A tyrosine near the end of a β-strand is the landmark of this site on a bacterial type 11 methyltransferase, and several side chains of a 63-residue minibinder gather around it. All the structures and binding outcomes here are computer predictions, not measurements.

Target sequence: MMKSLDLGCGAYPKNPFDADFLYGVDIRDDIDKNVKKSDLVTEALPFDDNYFDFVTAFDVIEHIPRIIYAPNRIYPFVNLMNEIYRVLKNGGKFLSHTPAYPYAEAFRDPTHVNIITNETFPLYFDDQNRLANMYGFNGSFRIESQQWYGPHLISILVKN

Starting binder: DDEEREEARDELAELLEEQRAAGVEVSVTLYSTSADAISTAIPVLRWLRENDPDMAAYARQRR

Backbone model:
């Protein structure tokens, strides 16, 4: 029985992997839709280690700040990537869907504070280059694929 | 399994061709050539076709 978590899901968690059990997190909970309240910027995900076969983020990552002071410096994007790694099972997959460089869609929304390129995941959150380890990333993803779908970059990462 | 991998590649190529014919800019970069990697990309691309409202609006505008 496969489990999937959709981050920043709003009212309707997305299930592109067609998992048997679908969960969501959003700033508002919704018991009927299996959505727990969680602030992706400041809070740990409210789930146990190695719980999900899939985690998805649709048009969410671009809103996660790179650096904030609360009151000391923290790295919310790196922290979220650590939490995604933590809650995934070994062999589990993370899907990121975001407007990305070089498309105007990545930049035009005034709440986009984290611009992703096709190098972000393969250089920083991967198992070879591991550049985010200097910012506190403790995981190791294998990058399985990246797709362009119009102005959106879809990255699929596998927990080793 | 080379045969399974080639079948998955053919299916992916067909799906990409269909999306391009519909006016959608698509491409896939595989960092692994395993059948599993290819077969994961296919349902995601299908799901996006059916469920991504930005791309549905984009495709309609181009027609």
């Amino acid at each position: 029985m496969m489990k999937s978590l959709d981050l920043g899901c709003g009212a309707y968690p997305k299930n592109p992997f067609d998992a048997d059990f679908l969960y969501g997190v959003d700033i508002r909970d919704d018991i009927d839709k299996n959505v727990k309240k969680s602030d992706l910027v400041t809070e740990a995900l409210p789930f146990d280690d190695n719980y999900f076969d899939f985690v998805t983020a649709f048009d969410v990552i671009e809103h996660i700040p790179r650096i904030i002071y609360a009151p000391n410096r923290i790295y919310p994007f790196v922290n979220l990537m650590n939490e995604i790694y933590r809650v995934l099972k070994n062999g589990g997959k993370f899907l990121s869907h975001t407007p990305a460089y070089p498309y105007a869609e990545a930049f035009r929304d005034p709440t986009h504070v984290n611009i992703i390129t096709n190098e972000t995941f393969p250089l920083y959150f991967d198992d070879q280059n591991r550049l985010a380890n200097m910012y506190g990333f403790n995981g190791s993803f294998r990058i399985e694929s990246q797709q362009w779908y119009g102005p959106h970059l879809i990255s699929i990462l596998v927990k080793n | 399994d080379d045969e399974e991998r080639e079948e998955a590649r053919d299916e992916l190529a067909e799906l990409l061709e269909e999306q391009r014919a519909a006016g959608v800019e698509v491409s896939v970069t595989l960092y692994s050539t395993s059948a599993d990697a290819i077969s994961t990309a296919i349902p995601v691309l299908r799901w996006l076709r059916e469920n991504d409202p930005d791309m549905a609006a984009y495709a309609r505008q181009r027609r």

That tyrosine is target Y149. The binder has three helices and one strand, and its residues 25 to 31 form backbone hydrogen bonds along target E144 to G150. Binder helix 2 lies across a largely hydrophobic patch that includes target P16, F17, F58, L95, I154 and I156. Each variant is compared with the parent sequence, meaning the best design so far.

Q19L, in binder helix 1, is predicted to be very helpful. Both glutamine and leucine rest against target Y149, but leucine probably gives the ring a better nonpolar partner, with no amide to strip of water. Binder L48 also picks up target H97, while binder V26 leaves Y149. Q19L joins the parent sequence.

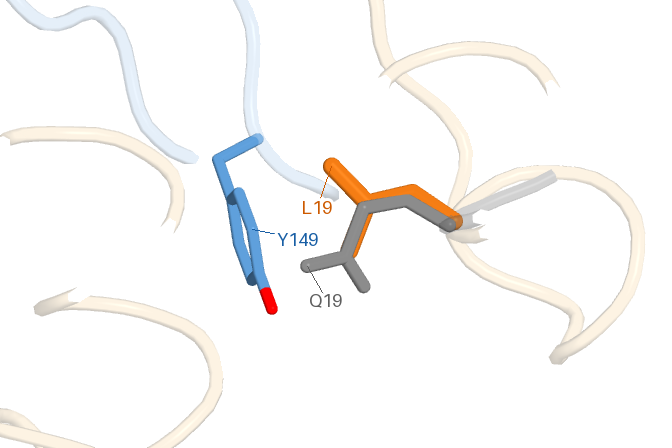
Q19L beside target Y149, with the old side chain in gray, the new one in orange and target residues in blue. Here and below, any dashes link polar atoms that lie close in one sampled model; the text goes by what most predictions agree on, which may be fewer bonds.

L45K, in helix 2, is predicted to be very harmful. The leucine sits against target Q147 and Y149, whereas the lysine variant has no reliably modelled binding position. The likely problem is burying a charge where a hydrophobic side chain used to fit. L45 stays.

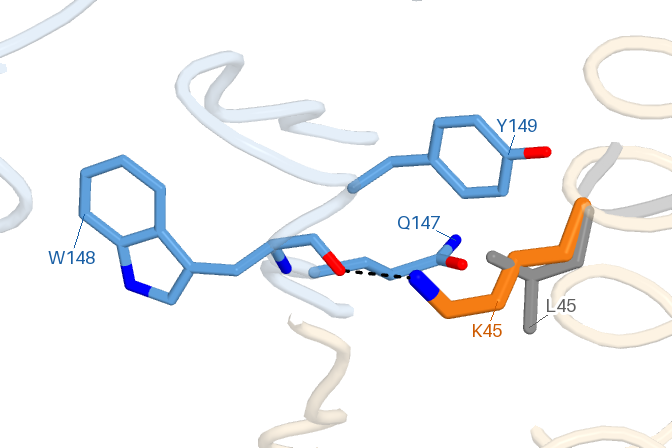
L45K with target Q147, W148 and Y149.

The pair L30Y/R63H comes out as harmful in the prediction. On the binder strand, L30 grazes target E144 and S145, and the tyrosine grazes Q146 instead. Neighbouring binder Y31 loses its contacts with E144 and its hydrogen bond to Q146, while binder S32 takes over the backbone bond to E144. Position 63 makes no lasting contact either way, so a disturbed strand seems the likelier cause, though the mutations are not separated. Neither is kept.

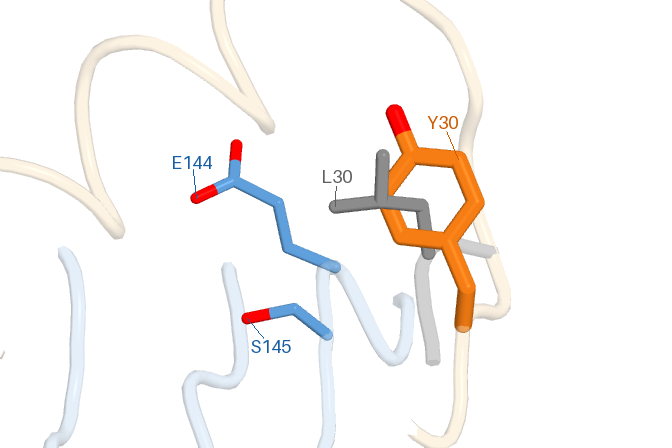
L30Y with target E144 and S145.

For E25Q, in the loop before the strand, the prediction is harmless, with no real change. Glutamine loses the hydrogen bond to target Y103 but keeps the backbone bond to target G150, which suggests that the side-chain bond adds little. With nothing gained, the parent sequence keeps E25.

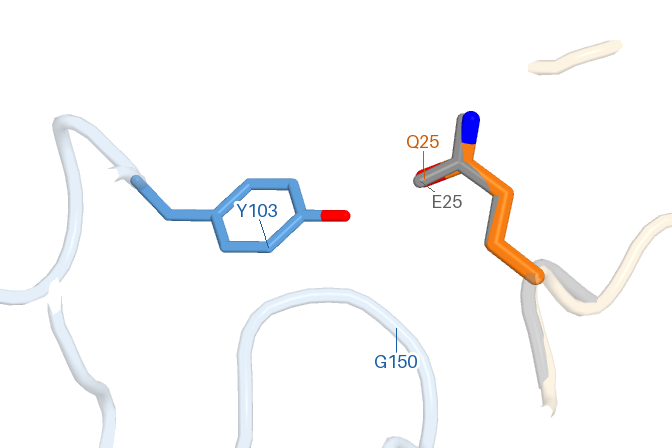
E25Q near target Y103 and G150.

Together, V28L/T40M are predicted to be severely harmful. In the parent sequence, strand residue V28 leans on target Q147, while T40 in helix 2 touches target F17 and I156 and hydrogen-bonds to target K93. The variant cannot be placed with confidence. Both replacements are larger, and methionine lacks the hydroxyl, so crowding or the lost bond could be responsible. Both are dropped.

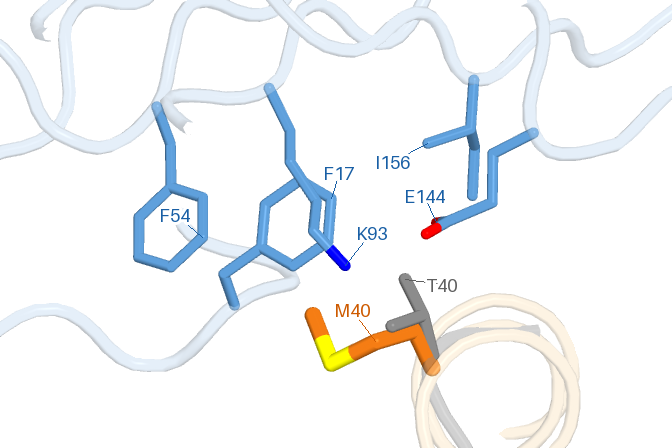
T40M among target F17, F54, K93, E144 and I156.

L48G is predicted to do a great deal of harm. This helix 2 leucine nestles against target H97, Y149 and I154, and glycine holds on to none of them. The backbone of binder R49 also loses its hydrogen bond to Y149. Glycine probably leaves a cavity and loosens the helix, and L48 remains.

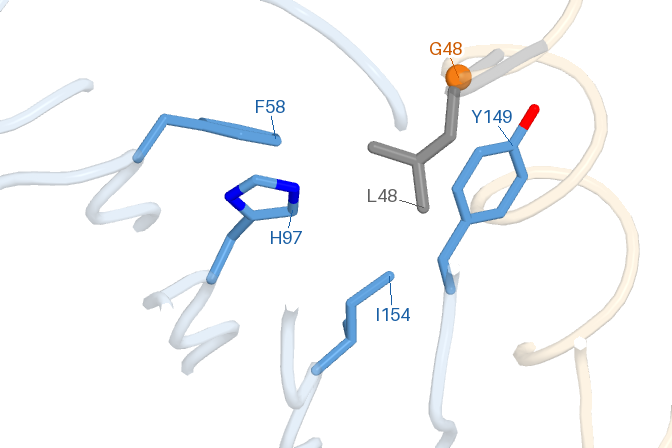
L48G with target F58, H97, Y149 and I154.

On the binder strand, S27G is predicted to be very harmful. Serine and glycine make the same backbone hydrogen bond with target W148, so the contacts don't explain the result. One possibility is that glycine's flexibility makes the strand more costly to hold in shape. S27 is retained.

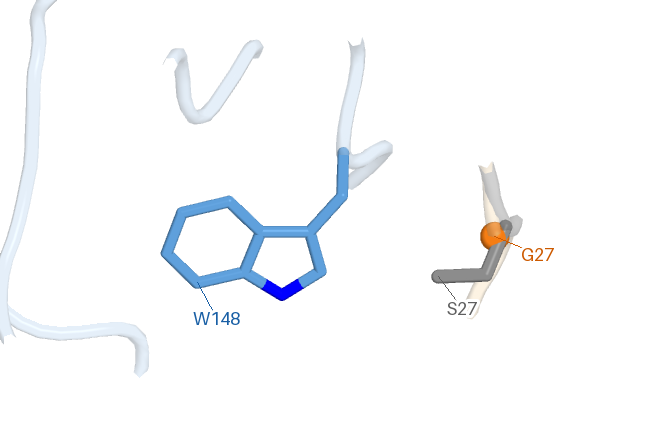
S27G next to target W148.

R60Q, in helix 3, is predicted to be harmless, leaving things about level. Neither side chain has a persistent contact with the target, as would be expected of a position outside the interface. The mutation is not carried forward.

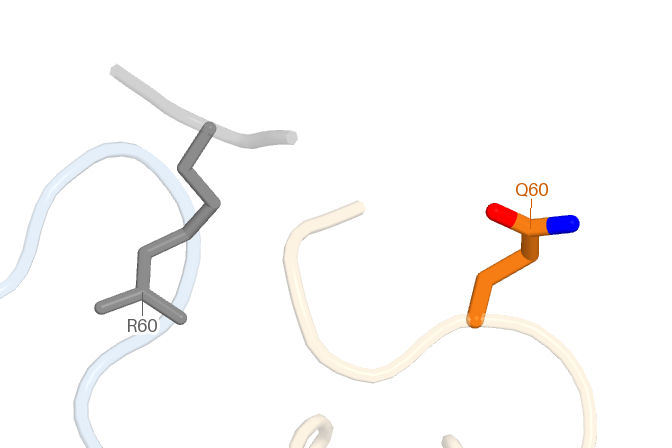
R60Q, with the old binder laid onto the new pose and no target residue close enough to draw.

The prediction for L30E is harmful. Glutamate gives up leucine's light touch on target E144 and S145, and binder Y31 loses both its packing against target I143 and its backbone bond to E144. A negative charge near E144 may be unwelcome. However, the L30Y/R63H variant loses that same backbone bond, so a broader reading is that leucine helps position the end of the strand. L30 stays.

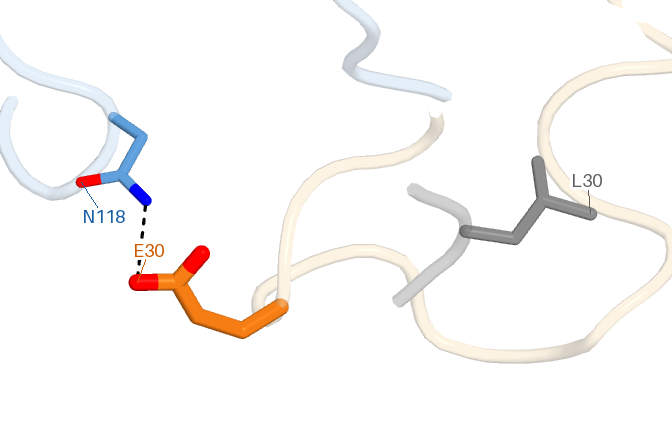
L30E with target N118, the old binder laid onto the new pose.

V44Y, in the middle of helix 2, is predicted to be strongly harmful. Valine fits against target F17 and L95, and with tyrosine no dependable complex emerges. The ring and its hydroxyl are probably too much for this hydrophobic space. The parent sequence is unchanged.

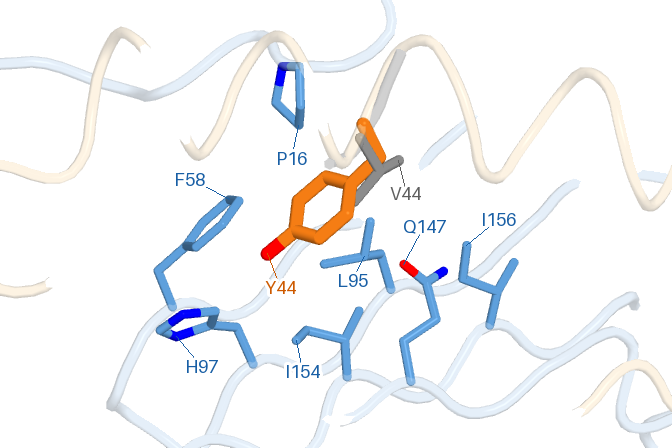
V44Y among target P16, F58, L95, H97, Q147, I154 and I156.

One turn further along the helix, L48F is predicted to be very harmful. Phenylalanine keeps leucine's contacts with target H97, Y149 and I154 and adds target F58, so no lost contact accounts for the result. The larger, flat ring may fit with some strain in a space that suits leucine. L48 is left in place.

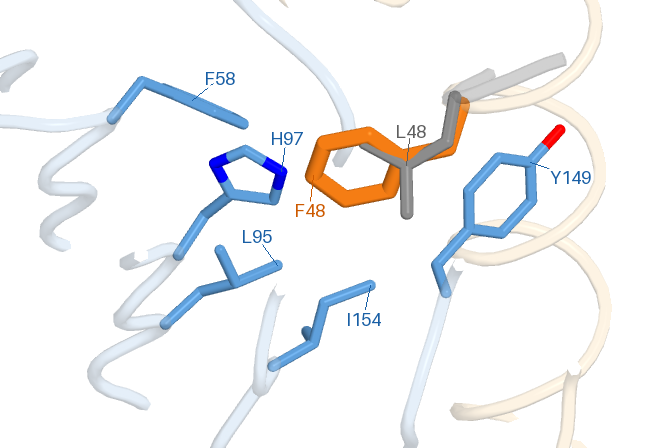
L48F among target F58, L95, H97, Y149 and I154.

R49H looks harmless in the prediction, ranking alongside the parent sequence. Arginine, toward the end of helix 2, bonds to target Y149 through its backbone, while histidine both hydrogen-bonds to that tyrosine and lies against it. The added contact brings no clear benefit, so R49 is kept.

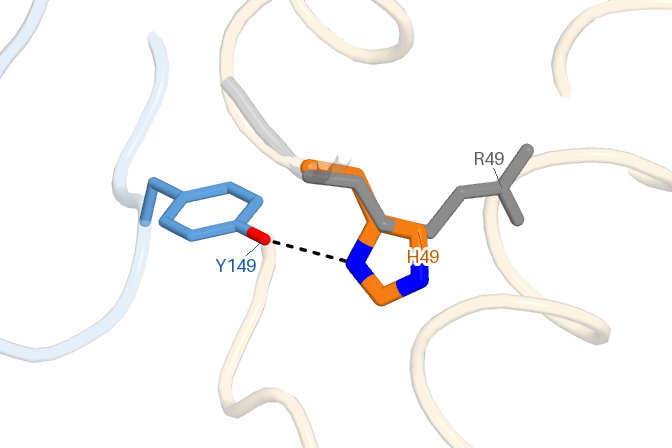
R49H beside target Y149.

S32D/V44I is predicted to be helpful. In the loop after the strand, S32 only brushes target R142 and E144. Aspartate forms a salt bridge with R142 and gains packing and a backbone bond with E144, despite their like charges. Isoleucine keeps valine's contacts with target F17 and L95 and reaches target P16, although binder T40 loses target I156. An extra methylene may fit where a tyrosine ring does not, but either mutation could account for the gain. Both enter the parent sequence.

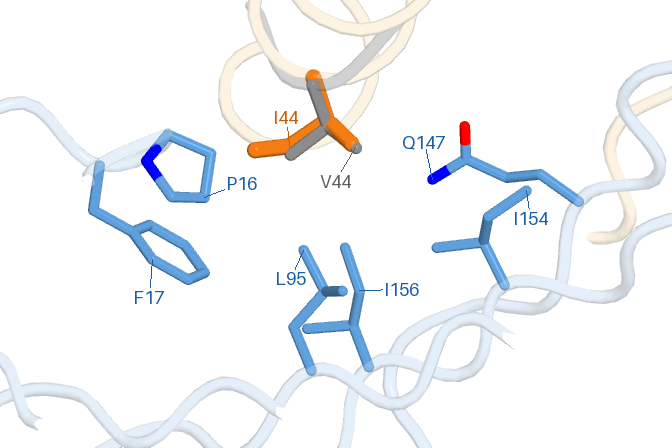
V44I among target P16, F17, L95, Q147, I154 and I156.

W47Y/D54K is predicted to be harmless, with little net change. In helix 2, W47 covers target K14, P16 and F58, and the smaller tyrosine still reaches the last two. In the following loop, D54 sits near the like charge of target D59, whereas lysine has no lasting target partner. Around target Y149, binder D52 gains contacts while binder L45 and R49 lose theirs. Each mutation could be neutral, or relief of the repulsion could offset a cost of the smaller ring. Neither is adopted.

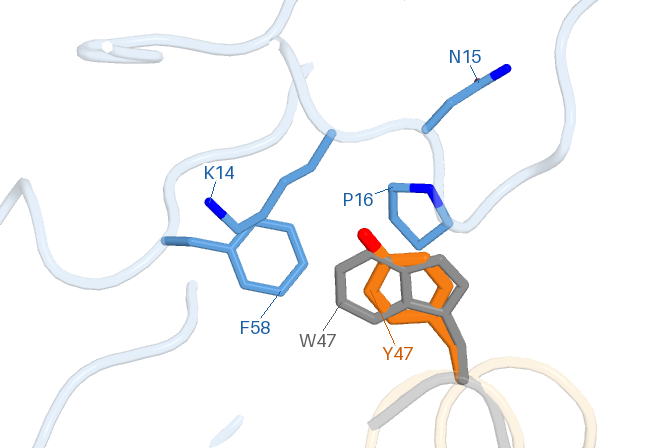
W47Y with target K14, N15, P16 and F58.

The combination L19F/D54S is computed to be very harmful. Phenylalanine lies against target Y149 as leucine does, and binder V26 regains its contact with that ring. Serine removes the like-charge pairing with target D59 and just skims target H152. None of this is an obvious loss. Since the previous variant replaces D54 at no net cost, the bulkier residue at 19 is the likelier culprit, though it is never tested alone. The parent sequence keeps L19 and D54.

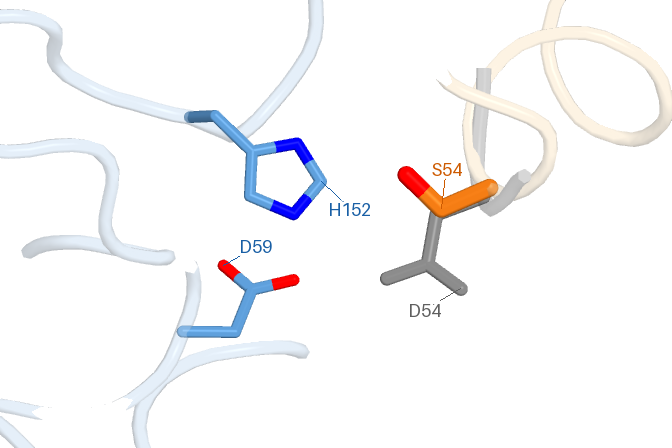
D54S near target D59 and H152.

L30P/R49L is predicted to be severely harmful. Leucine at 49 preserves the backbone bond to target Y149, but proline at 30 trades light contact with target E144 and S145 for a backbone bond to target N118, and the binder shifts on the target. Binder V28 comes off target Q147, binder T29 loses its backbone bond to target Q146, and binder Y31 leaves target I143. Proline has no amide hydrogen and fits poorly in a regular strand, so it is the more plausible cause, although R49L may contribute. Both are discarded.

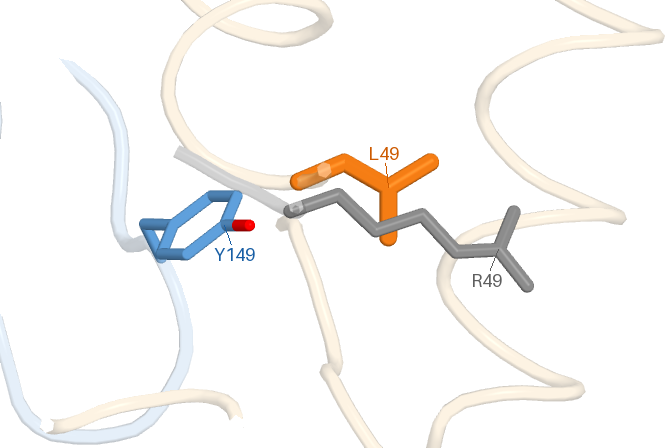
R49L beside target Y149.

On the strand, T29H is predicted to be harmless, finishing about even with the parent sequence. Threonine and histidine make the same backbone hydrogen bond with target Q146. The position appears to work through its main chain, which would leave some freedom in the side chain. T29 stays.

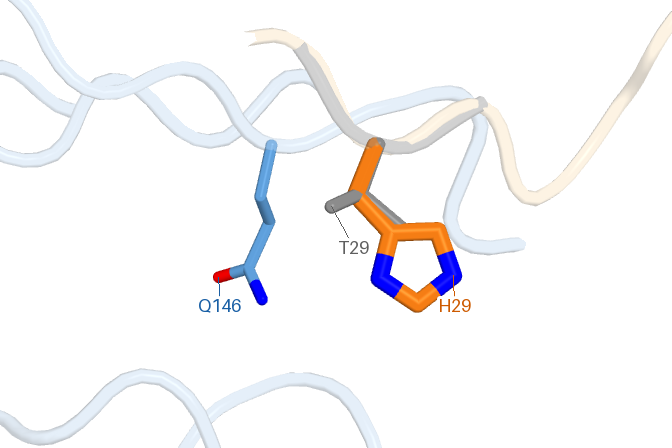
T29H next to target Q146.

P43R, in helix 2, comes out as helpful in the prediction. Proline has no persistent contact with the target, while arginine lightly touches target P16, F17 and D18. Meanwhile binder I44 loses P16, and binder R49 loses its backbone bond to target Y149, so the contacts alone say little about the gain. Removing a proline may steady the helix, and a positive charge near D18 may add some attraction, although no salt bridge is modelled. P43R is kept.

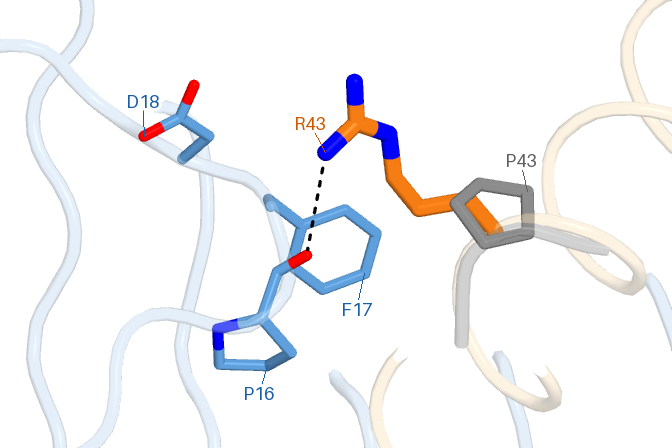
P43R near target P16, F17 and D18.

The best design overall is Q19L/S32D/P43R/V44I. It ranks far above the starting binder in predicted binding, and its interface is modelled with confidence.

Final binder: DDEEREEARDELAELLEELRAAGVEVSVTLYDTSADAISTAIRILRWLRENDPDMAAYARQRR

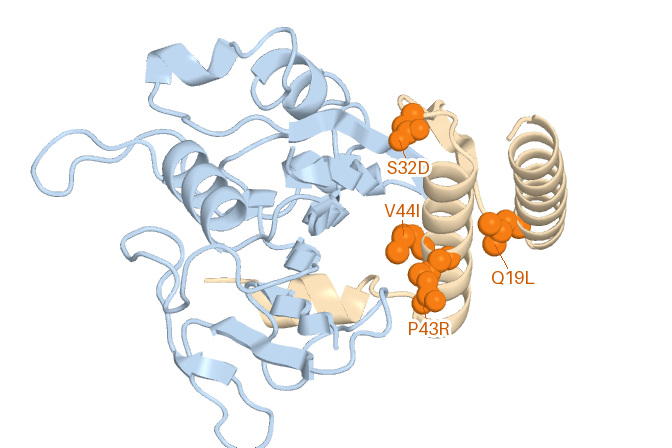
The whole final complex, with the target in pale blue, the binder in pale orange and the side chains that differ from the start as orange spheres.

Against this target, the predictions favor medium-sized aliphatic side chains around target Y149, with leucine at binder positions 19, 45 and 48. Along helix 2 they favor a β-branched hydrophobic residue at 44 against target F17 and L95, and arginine over proline at 43. The best design also keeps an aromatic ring at 47 over target P16 and F58, with binder D36 and T40 as polar partners for target K93.

The rest of the interface is carried by backbone pairing along target E144 to G150. Here the predictions favor keeping binder S27, V28 and L30, with Y31 seated against target P122 and I143 to Q146. Aspartate at 32 supplies a salt bridge to target R142, though its benefit is seen only together with V44I. Binder positions 25, 29, 49 and 60 tolerate the single mutations tried there.

The predictions disfavor lysine at 45, glycine at 27 or 48, aromatic rings at 44 or 48 and probably 19, and enlarging 28 and 40 together. Every variant that replaces L30 also fares worse. In the closely packed parts of this site, they reward a side chain of fitting size and shape over one that simply touches more of the target.